Mutations in a minibinder designed against a bacterial PaaI family thioesterase

The target is a bacterial PaaI family thioesterase.

Target sequence: MIPLETLQRMLDPLLPGLMGVKLTVLEPERVLGELTVRPDLCTAGGILHGGSYMAFADTLGAVGTVINMSDGKRTTTTDSSTKFIGSARVGTVVTGECVALHRGRTTMVWQTSIRNAQGKLCAVVTQTQLIMDAAA

Starting binder sequence: SKNWKTKKQKGKVKDADGKLKDADLIVDSYYNPKTNTVNLLVTVEKFDDDDDKDKKKVSMMGEAPASDGKAKAKAVASRDKKYSYDLDIPDYLQ

Here is the predicted structure of the unmutated complex.
């Protein structure tokens, strides 16, 4: 399995790195990460933006797929559904726990629960990852 | 599986103008024995002439058949598209 630090270095120059997504656990069925709620990730009201939750969860589901898919494959998100439940204040850290609901040859389905610094649920995201052959 | 290697090394990174810059590098490589290919991720830990105050993440990616003797890693789909690095595959795989 790809080392956590190597995968973090792949993300760092891309959107997840721009946001500050940090991977903390990589397991075949479970990916954990953290995101510091910077002001530029927030609504005007100083809470984590709905789009930031979505991008954070999308990252974790893509990582879960990458660590499970066969070598030489590519993946893309084909469906994502978010329930926004609670809020996370600027200056705090949210945690994401991404668990596999399905790990197939051509699709994988992930559910990510994002919690605030008090441990309260703020968002639940389900997403489908399509697995494709790499372009020639 | 565990075919990934990580090596810290000094090296020269080419910028968009073709100038070589000395840097401390982290080279991640994956050798796929089924296809006899090498995949590269080259991360600049720091440039020798840079101040740490304004560090930017610079990474370059590449893929080559192991038989080519060299692989090129280029910044692709990233904020730092202007950098590249050449790896001598036989020396690295030793």
């Amino acid at each position: 399995m790809i080392p956590l630090e190597t995968l973090q270095r792949m993300l760092d120059p891309l959107l997840p790195g721009l946001m500050g997504v940090k991977l903390t656990v990589l397991e075949p069925e479970r990916v954990l990460g953290e995101l510091t709620v910077r002001p530029d990730l927030c609504t005007a009201g100083g809470i984590l933006h709905g789009g930031s939750y979505m991008a954070f969860a999308d990252t974790l589901g893509a990582v879960g797929t990458v660590i499970n898919m066969s070598d030489g494959k590519r993946t893309t998100t084909t469906d994502s559904s978010t329930k926004f439940i609670g809020s996370a204040r600027v200056g705090t850290v949210v945690t994401g726990e991404c668990v596999a609901l399905h790990r197939g040859r051509t699709t994988m389905v992930w559910q990510t629960s994002i919690r605030n610094a008090q441990g309260k649920l703020c968002a639940v995201v389900t997403q489908t990852q399509l697995i494709m052959d790499a372009a020639a | 599986s565990k075919n990934w290697k990580t090596k810290k090394q000094k090296g020269k990174v080419k910028d968009a103008d073709g100038k070589l810059k000395d840097a401390d590098l982290i080279v991640d490589s994956y050798y796929n024995p089924k296809t006899n290919t090498v995949n590269l991720l080259v991360t600049v830990e720091k440039f020798d002439d840079d101040d740490d105050k304004d560090k930017k993440k610079v990474s370059m990616m590449g893929e080559a058949p192991a038989s080519d003797g060299k692989a090129k890693a280029k910044a692709v789909a990233s904020r730092d598209k202007k950098y590249s690095y050449d790896l001598d595959i036989p020396d690295y795989l030793q």

All structures and binding effects described here are computed predictions, not measurements.

1. With Tyr30Arg/Leu41Phe, the binder is predicted to bind the target more avidly than the starting design does. On binder strand 2, Tyr30 lies against target Asp71 and hydrogen bonds to it, whereas Arg30 meets the same carboxylate with a salt bridge. On strand 3, Phe41 rests against target Arg9 and Met10 as leucine did, and its broader ring may cover these long side chains better. Binder Thr6 also gains a hydrogen bond to target Arg9. Either charge pairing or fuller packing could account for the improvement, and the trial does not separate them. Both mutations are carried forward.

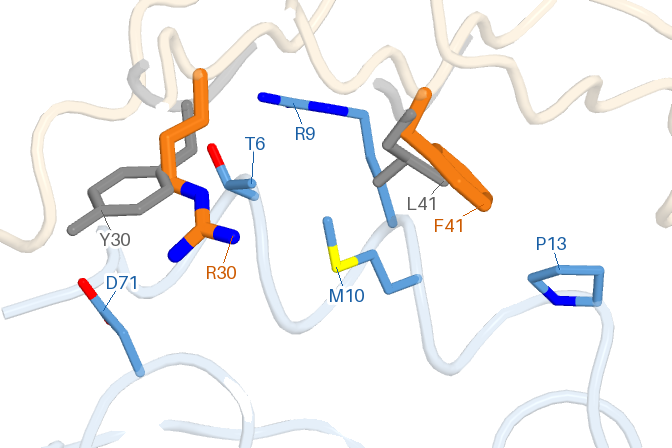
Tyr30Arg/Leu41Phe, with the old side chains in gray, the new ones in orange, and target Thr6, Arg9, Met10, Pro13 and Asp71 in blue. Here and below, any dashes link polar atoms that lie close in one sampled model; the text follows the consensus of the predictions, so the two can differ.

2. Thr37Arg, applied to this binder, yields predicted binding about equivalent to that of the best design so far. Neither threonine nor arginine at this strand 3 position keeps a lasting contact with the target, so the added length and positive charge appear to find no partner. Thr37 is retained.

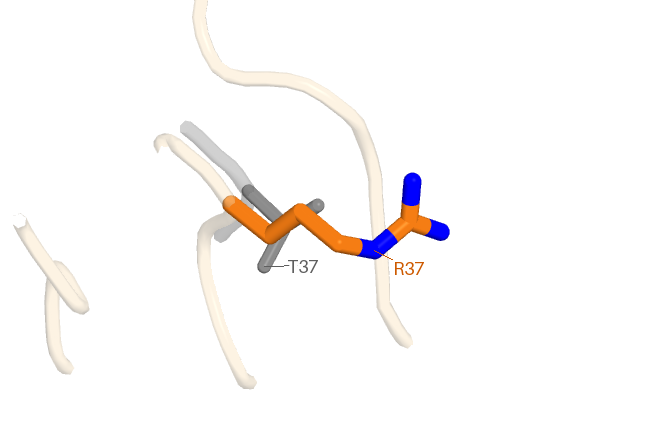
Thr37Arg, with no target residue near enough to be drawn.

3. Asn39Phe in the binder strengthens predicted binding to the target. Asn39, on strand 3, has no consistent contact with the target, but Phe39 reaches target Met10. Aromatic rings pack well against the flexible, sulfur-containing side chain of methionine. The gain probably comes from extending the nonpolar surface that binder Phe41, two residues along on the same face of the strand, already presents to Met10. Phe39 is carried forward.

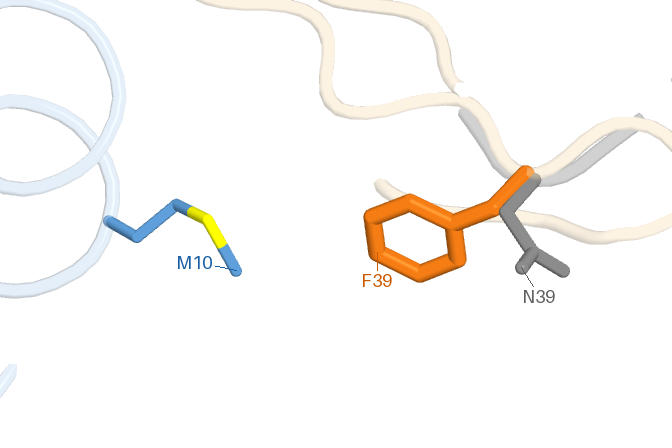
Asn39Phe beside target Met10.

4. After Trp4Thr/Arg79Ile, the binder is expected to hold the target far more loosely than the best design so far does. Before the change, Trp4 on binder strand 1 lies across target Ile2, Pro3 and Thr6, while the binder's loop residue Arg79 only grazes target Pro13. The variant cannot be placed reliably on the target, so its contacts are unknown. Loss of the large indole ring, whose surface threonine cannot match, is the likelier cause, although neither mutation is tested alone. Both are discarded.

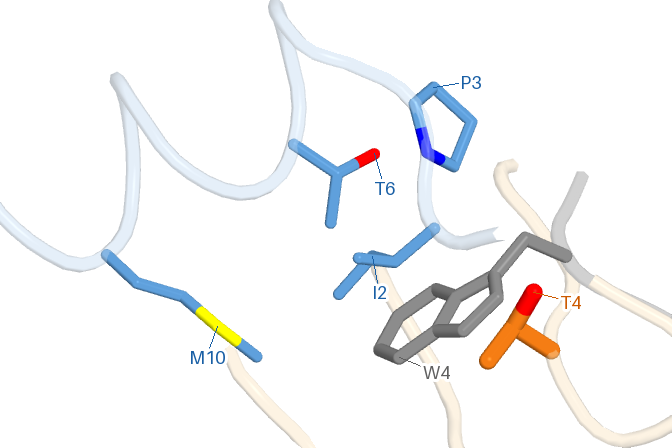
Trp4Thr with target Ile2, Pro3, Thr6 and Met10.

5. In the Ser1His/Asp28Tyr variant, the modeled interaction with the target is greatly weakened. Ser1, at the binder's N terminus, makes only glancing contact with target Met1 and Ile2 at this stage. Asp28, on binder strand 2, sits against target Thr6, hydrogen bonds to it and forms a salt bridge with target Arg9. No dependable arrangement of the complex emerges for the variant. A bulky, neutral tyrosine would forfeit the salt bridge and might crowd the target helix, but a contribution from His1 cannot be excluded. Neither mutation is kept.

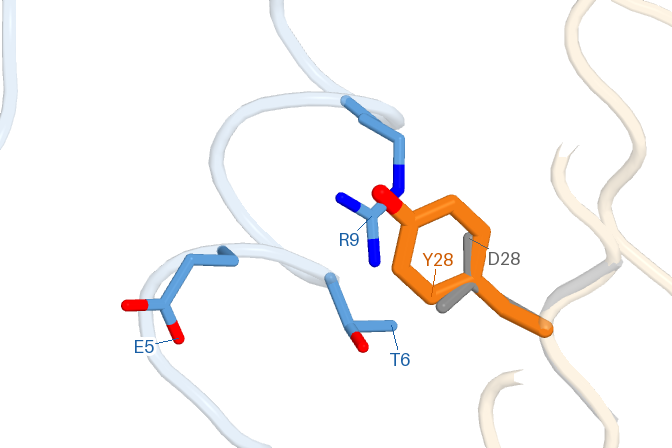
Asp28Tyr, with the variant superimposed on the earlier design's pose, near target Glu5, Thr6 and Arg9.

6. With Lys2Leu, the binder is predicted to bind the target much as before. Lys2, in the binder's N-terminal loop, just brushes target Met1, and leucine settles on no target residue. The lysine contact seems to contribute little, and a nonpolar replacement offers no evident benefit. Lys2 stays.

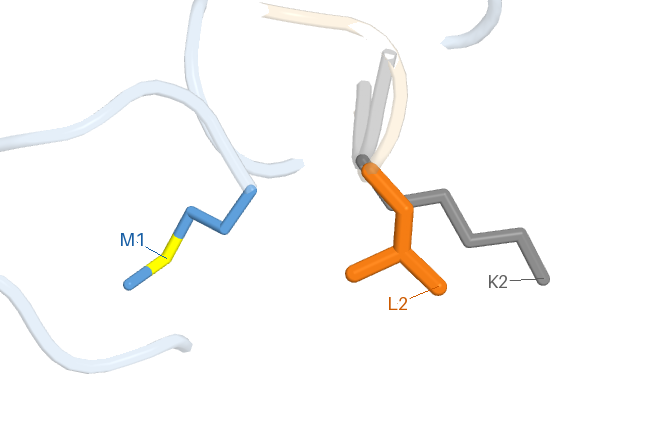
Lys2Leu near target Met1.

7. Asp22Thr, applied to the best design so far, yields a binder of similar computed affinity. Position 22 shares strand 2 with the binder's interface residues Asp28 and Arg30, but neither aspartate nor threonine here engages the target persistently. Threonine generally suits β-strands, yet that preference brings no apparent advantage. The mutation is not adopted.

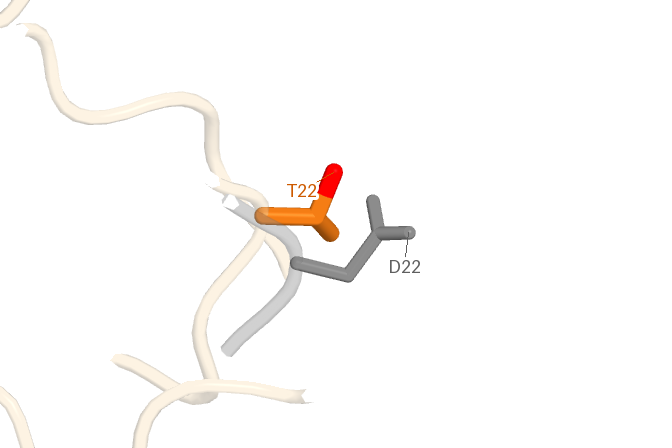
Asp22Thr, with no target residue within drawing range.

8. Lys2Phe in the binder leaves predicted binding essentially as it is. As with leucine, the faint contact between Lys2 and target Met1 gives way to no stable contact. An aliphatic and an aromatic replacement thus behave alike, which suggests that being near nonpolar target residues is not enough to make this loop position a packing site. Lys2 is again retained.

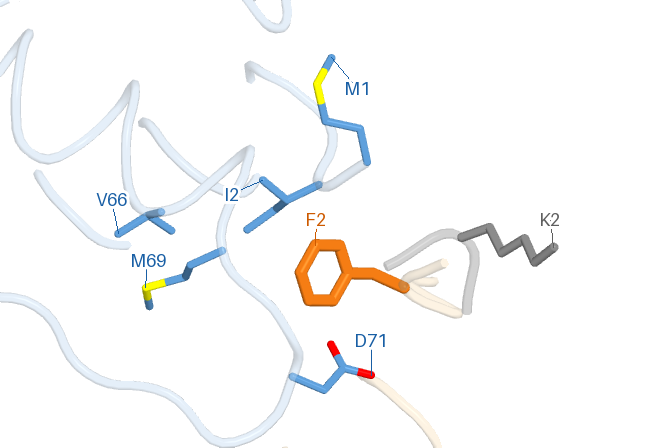
Lys2Phe with target Met1, Ile2, Val66, Met69 and Asp71.

9. After Ala77Asn, the binder is predicted to hold the target more tightly than the best design so far does. Ala77, in a binder loop, makes no sustained contact, whereas Asn77 hydrogen bonds to the backbone of target Pro13. Proline has no backbone NH, so the asparagine amide presumably donates to its carbonyl oxygen. This bond plausibly explains the gain by tying the binder loop to a target loop. Asn77 is carried forward.

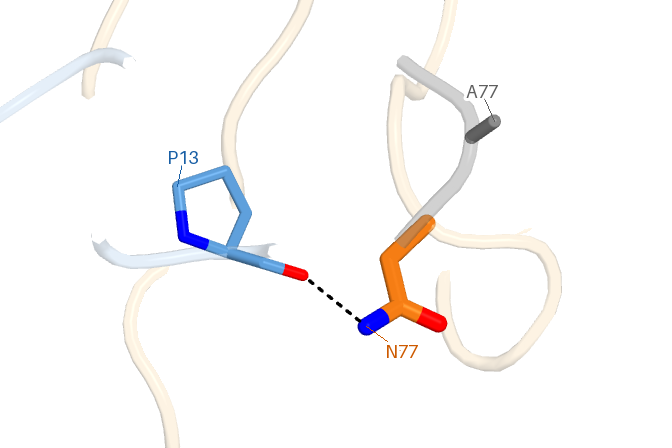
Ala77Asn beside target Pro13.

10. In the Lys82Gly variant, the computed interaction with the target is strengthened. This binder loop position has no regular contact with the target before or after the mutation, so the contacts do not explain the result. Glycine allows backbone angles that other residues disfavor and might ease the local loop conformation, but that is conjecture. Gly82 is carried forward.

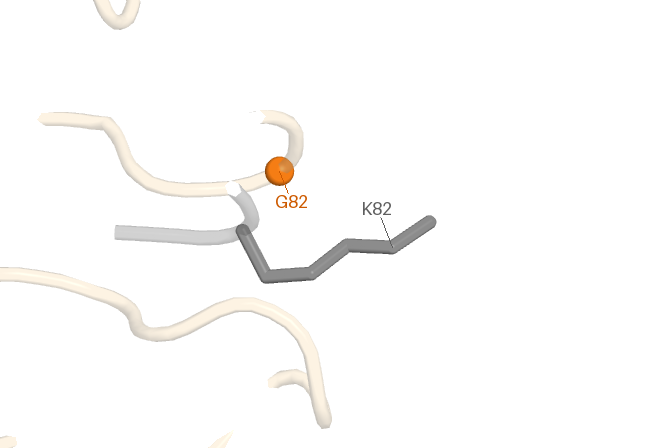
Lys82Gly, with no target residue close enough to appear.

11. With Thr43Glu/Asn77Arg, the binder is expected to bind the target less avidly. On binder strand 3, Thr43 only skims target Arg9; Glu43 packs against it but brings a negative charge close to target Asp12. Binder Arg77 leans on target Pro13 without the backbone hydrogen bond that asparagine made, and binder Val76 also comes to rest on Pro13. Charge repulsion, the lost hydrogen bond or both may outweigh the added packing. Thr43 and Asn77 are retained.

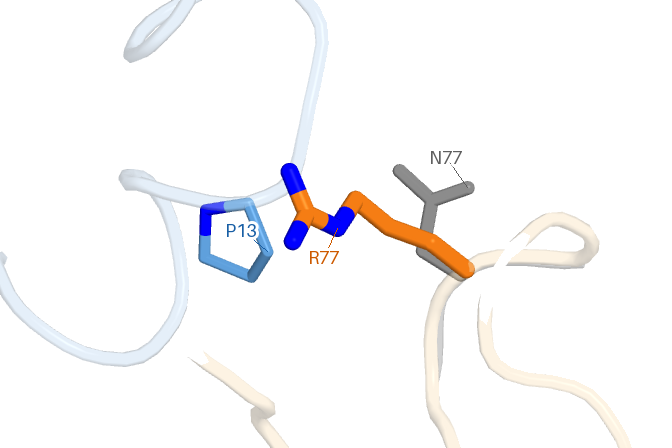
Asn77Arg beside target Pro13.

12. Asp28Glu, applied to the best design so far, is predicted to yield a far looser binder. Glu28 keeps the same kinds of contact as aspartate: packing and a hydrogen bond with target Thr6, and a salt bridge with target Arg9. Binder Val76 additionally meets target Pro13. These contacts do not account for so large a loss. One possibility is that the extra methylene group preserves them only by straining the side chain or shifting the binder's sheet against the target helix. Because this mutation is made alone, it indicates that negative charge is not sufficient at position 28. Asp28 stays.

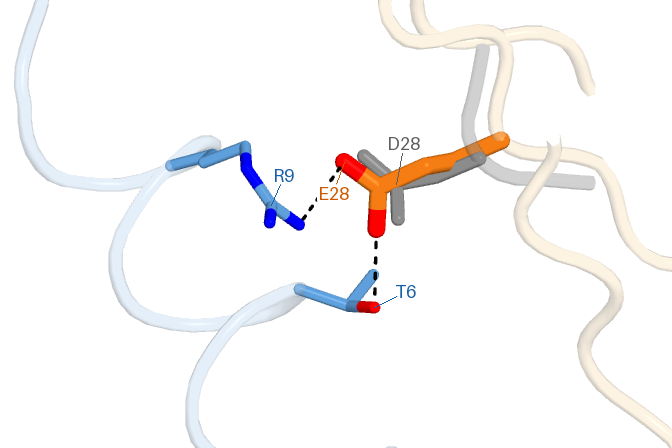
Asp28Glu with target Thr6 and Arg9.

13. Ile26Ala/Asp28Ser in the binder sharply weakens modeled binding. Both positions are on strand 2, where Ile26 packs against target Arg9 and Asp28 pairs with its charge while also engaging target Thr6. In the variant, Arg9 instead forms hydrogen bonds with binder Ser28, binder Thr43 and the backbone of Ala26, and position 28 no longer reaches target Thr6. Neutral hydrogen bonds appear to be a poor exchange for the salt bridge and packing, though the share due to each mutation is unresolved. Neither is kept.

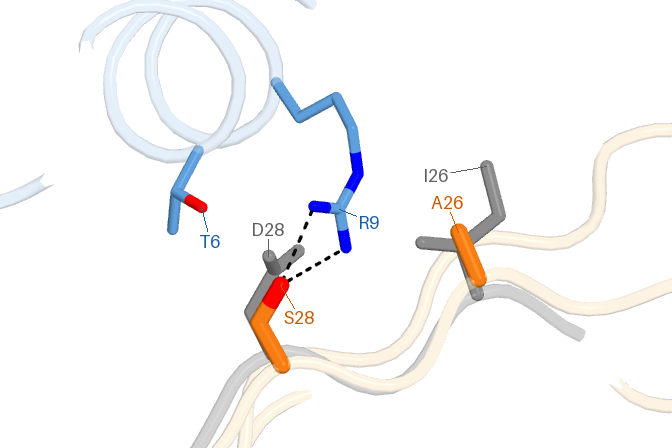
Ile26Ala/Asp28Ser with target Thr6 and Arg9.

14. After Phe41Lys, the binder is expected to hold the target much more loosely than the best design so far does. The Phe41 ring on binder strand 3 lies against target Arg9 and Met10, whereas the lysine variant has no well-defined bound position from which to read contacts. Lysine removes the aromatic surface and would put a positive charge beside a positive arginine and a nonpolar methionine. Both effects probably hurt, consistent with leucine and phenylalanine each being able to pack here. Phe41 is retained.

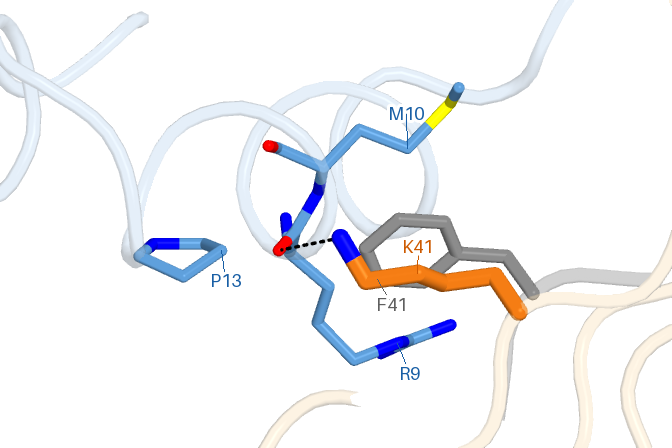
Phe41Lys with target Arg9, Met10 and Pro13.

15. In the Trp4Tyr/Arg30Asp variant, the predicted interaction with the target is severely weakened. On binder strand 1, Tyr4 still touches target Ile2 but loses tryptophan's contacts with target Pro3 and Thr6. On strand 2, Asp30 gives up the salt bridge to target Asp71, which it would tend to repel, and finds no other partner. A backbone-to-backbone hydrogen bond between binder Ser1 and target Met1 also disappears, while binder Val76 gains contact with target Pro13. The smaller ring and the reversed charge are both credible causes. Both mutations are discarded.

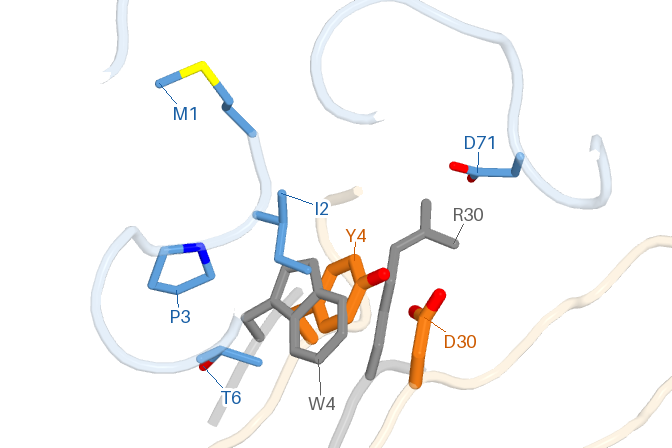
Trp4Tyr/Arg30Asp with target Met1, Ile2, Pro3, Thr6 and Asp71.

16. With Lys7Glu/Ser84Thr, the binder is predicted to bind the target about as avidly as before. Binder positions 7, on strand 1, and 84, on strand 6, form no enduring target contacts in either version. This probably explains why a charge reversal and an added methyl group together have little effect. The best design so far is unchanged.

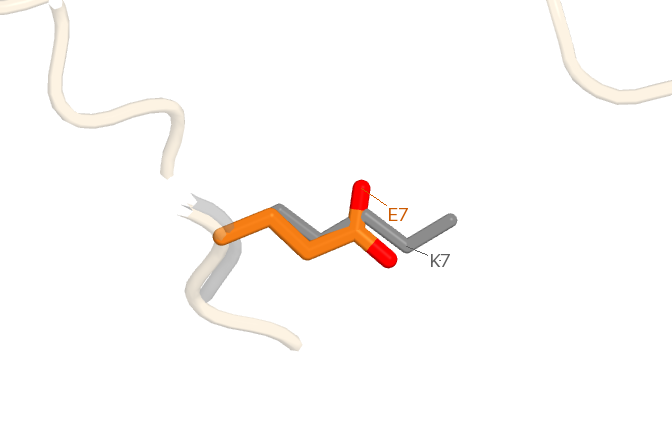
Lys7Glu, with no target residue near enough to be shown.

17. Asp28Leu/Phe41Leu, applied to this binder, yields far weaker computed binding. The variant's placement on the target is too uncertain to assign contacts. Leucine at binder position 28 resembles aspartate in shape but can form neither its hydrogen bond to target Thr6 nor its salt bridge to target Arg9. At position 41, leucine replaces the ring that covers target Arg9 and Met10. Since Leu41 packs there in the starting design and every other variant lacking Asp28 also fares much worse, Asp28Leu is the stronger suspect, although it is not isolated. Neither mutation is kept.

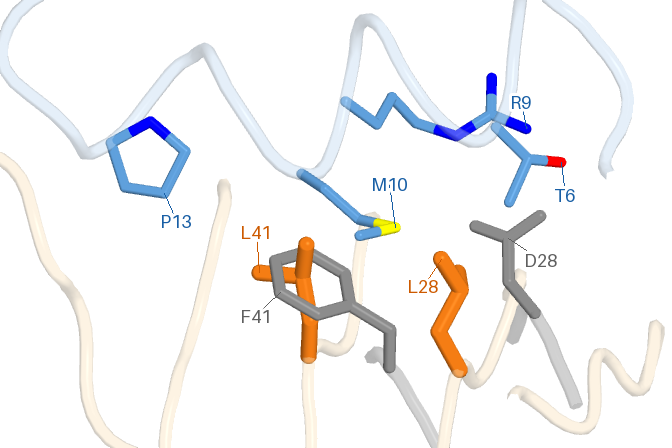
Asp28Leu/Phe41Leu with target Thr6, Arg9, Met10 and Pro13.

The best design overall carries Tyr30Arg/Asn39Phe/Leu41Phe/Ala77Asn/Lys82Gly. It is predicted to bind far better than the starting design, and its interface is modeled with confidence.

Final binder sequence: SKNWKTKKQKGKVKDADGKLKDADLIVDSRYNPKTNTVFLFVTVEKFDDDDDKDKKKVSMMGEAPASDGKAKAKAVNSRDKGYSYDLDIPDYLQ

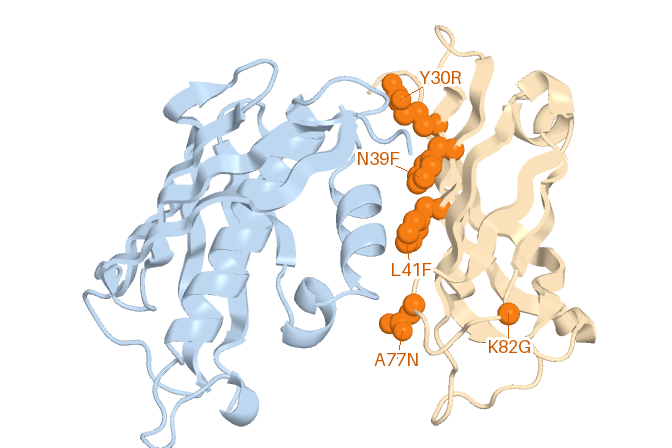
The whole final complex, with the target in pale blue, the binder in pale orange and the side chains that differ from the start as orange spheres.

The predictions favor a binder that lays a β-sheet against the target's helical residues Thr6, Arg9 and Met10. Binder position 28 calls for aspartate, which engages target Thr6 and Arg9 and for which even glutamate is a poor substitute. Nonpolar side chains are favored around it: Ile26 against target Arg9, Phe39 against target Met10, and Phe41 against both.

Beyond this center, the favored design has the large ring of Trp4 across target Ile2, Pro3 and Thr6, and the positive charge of Arg30 opposite target Asp71, although both positions are varied only alongside other mutations. A short amide, Asn77, suits the backbone of target Pro13. Binder Ser1, Thr6 and Ser59 complete the interface at target Met1, Thr6 and Pro13, respectively, and Gly82 is favored for reasons the contacts do not reveal.

The predictions argue against replacing binder Asp28 or putting lysine at position 41. With less certainty, because the mutations are paired, they also disfavor shrinking Trp4 or Ile26, giving up the Asn77 hydrogen bond, and placing acidic side chains near target Asp12 or Asp71. The substitutions tried at binder positions 2, 7, 22, 37 and 84 leave predicted binding about the same.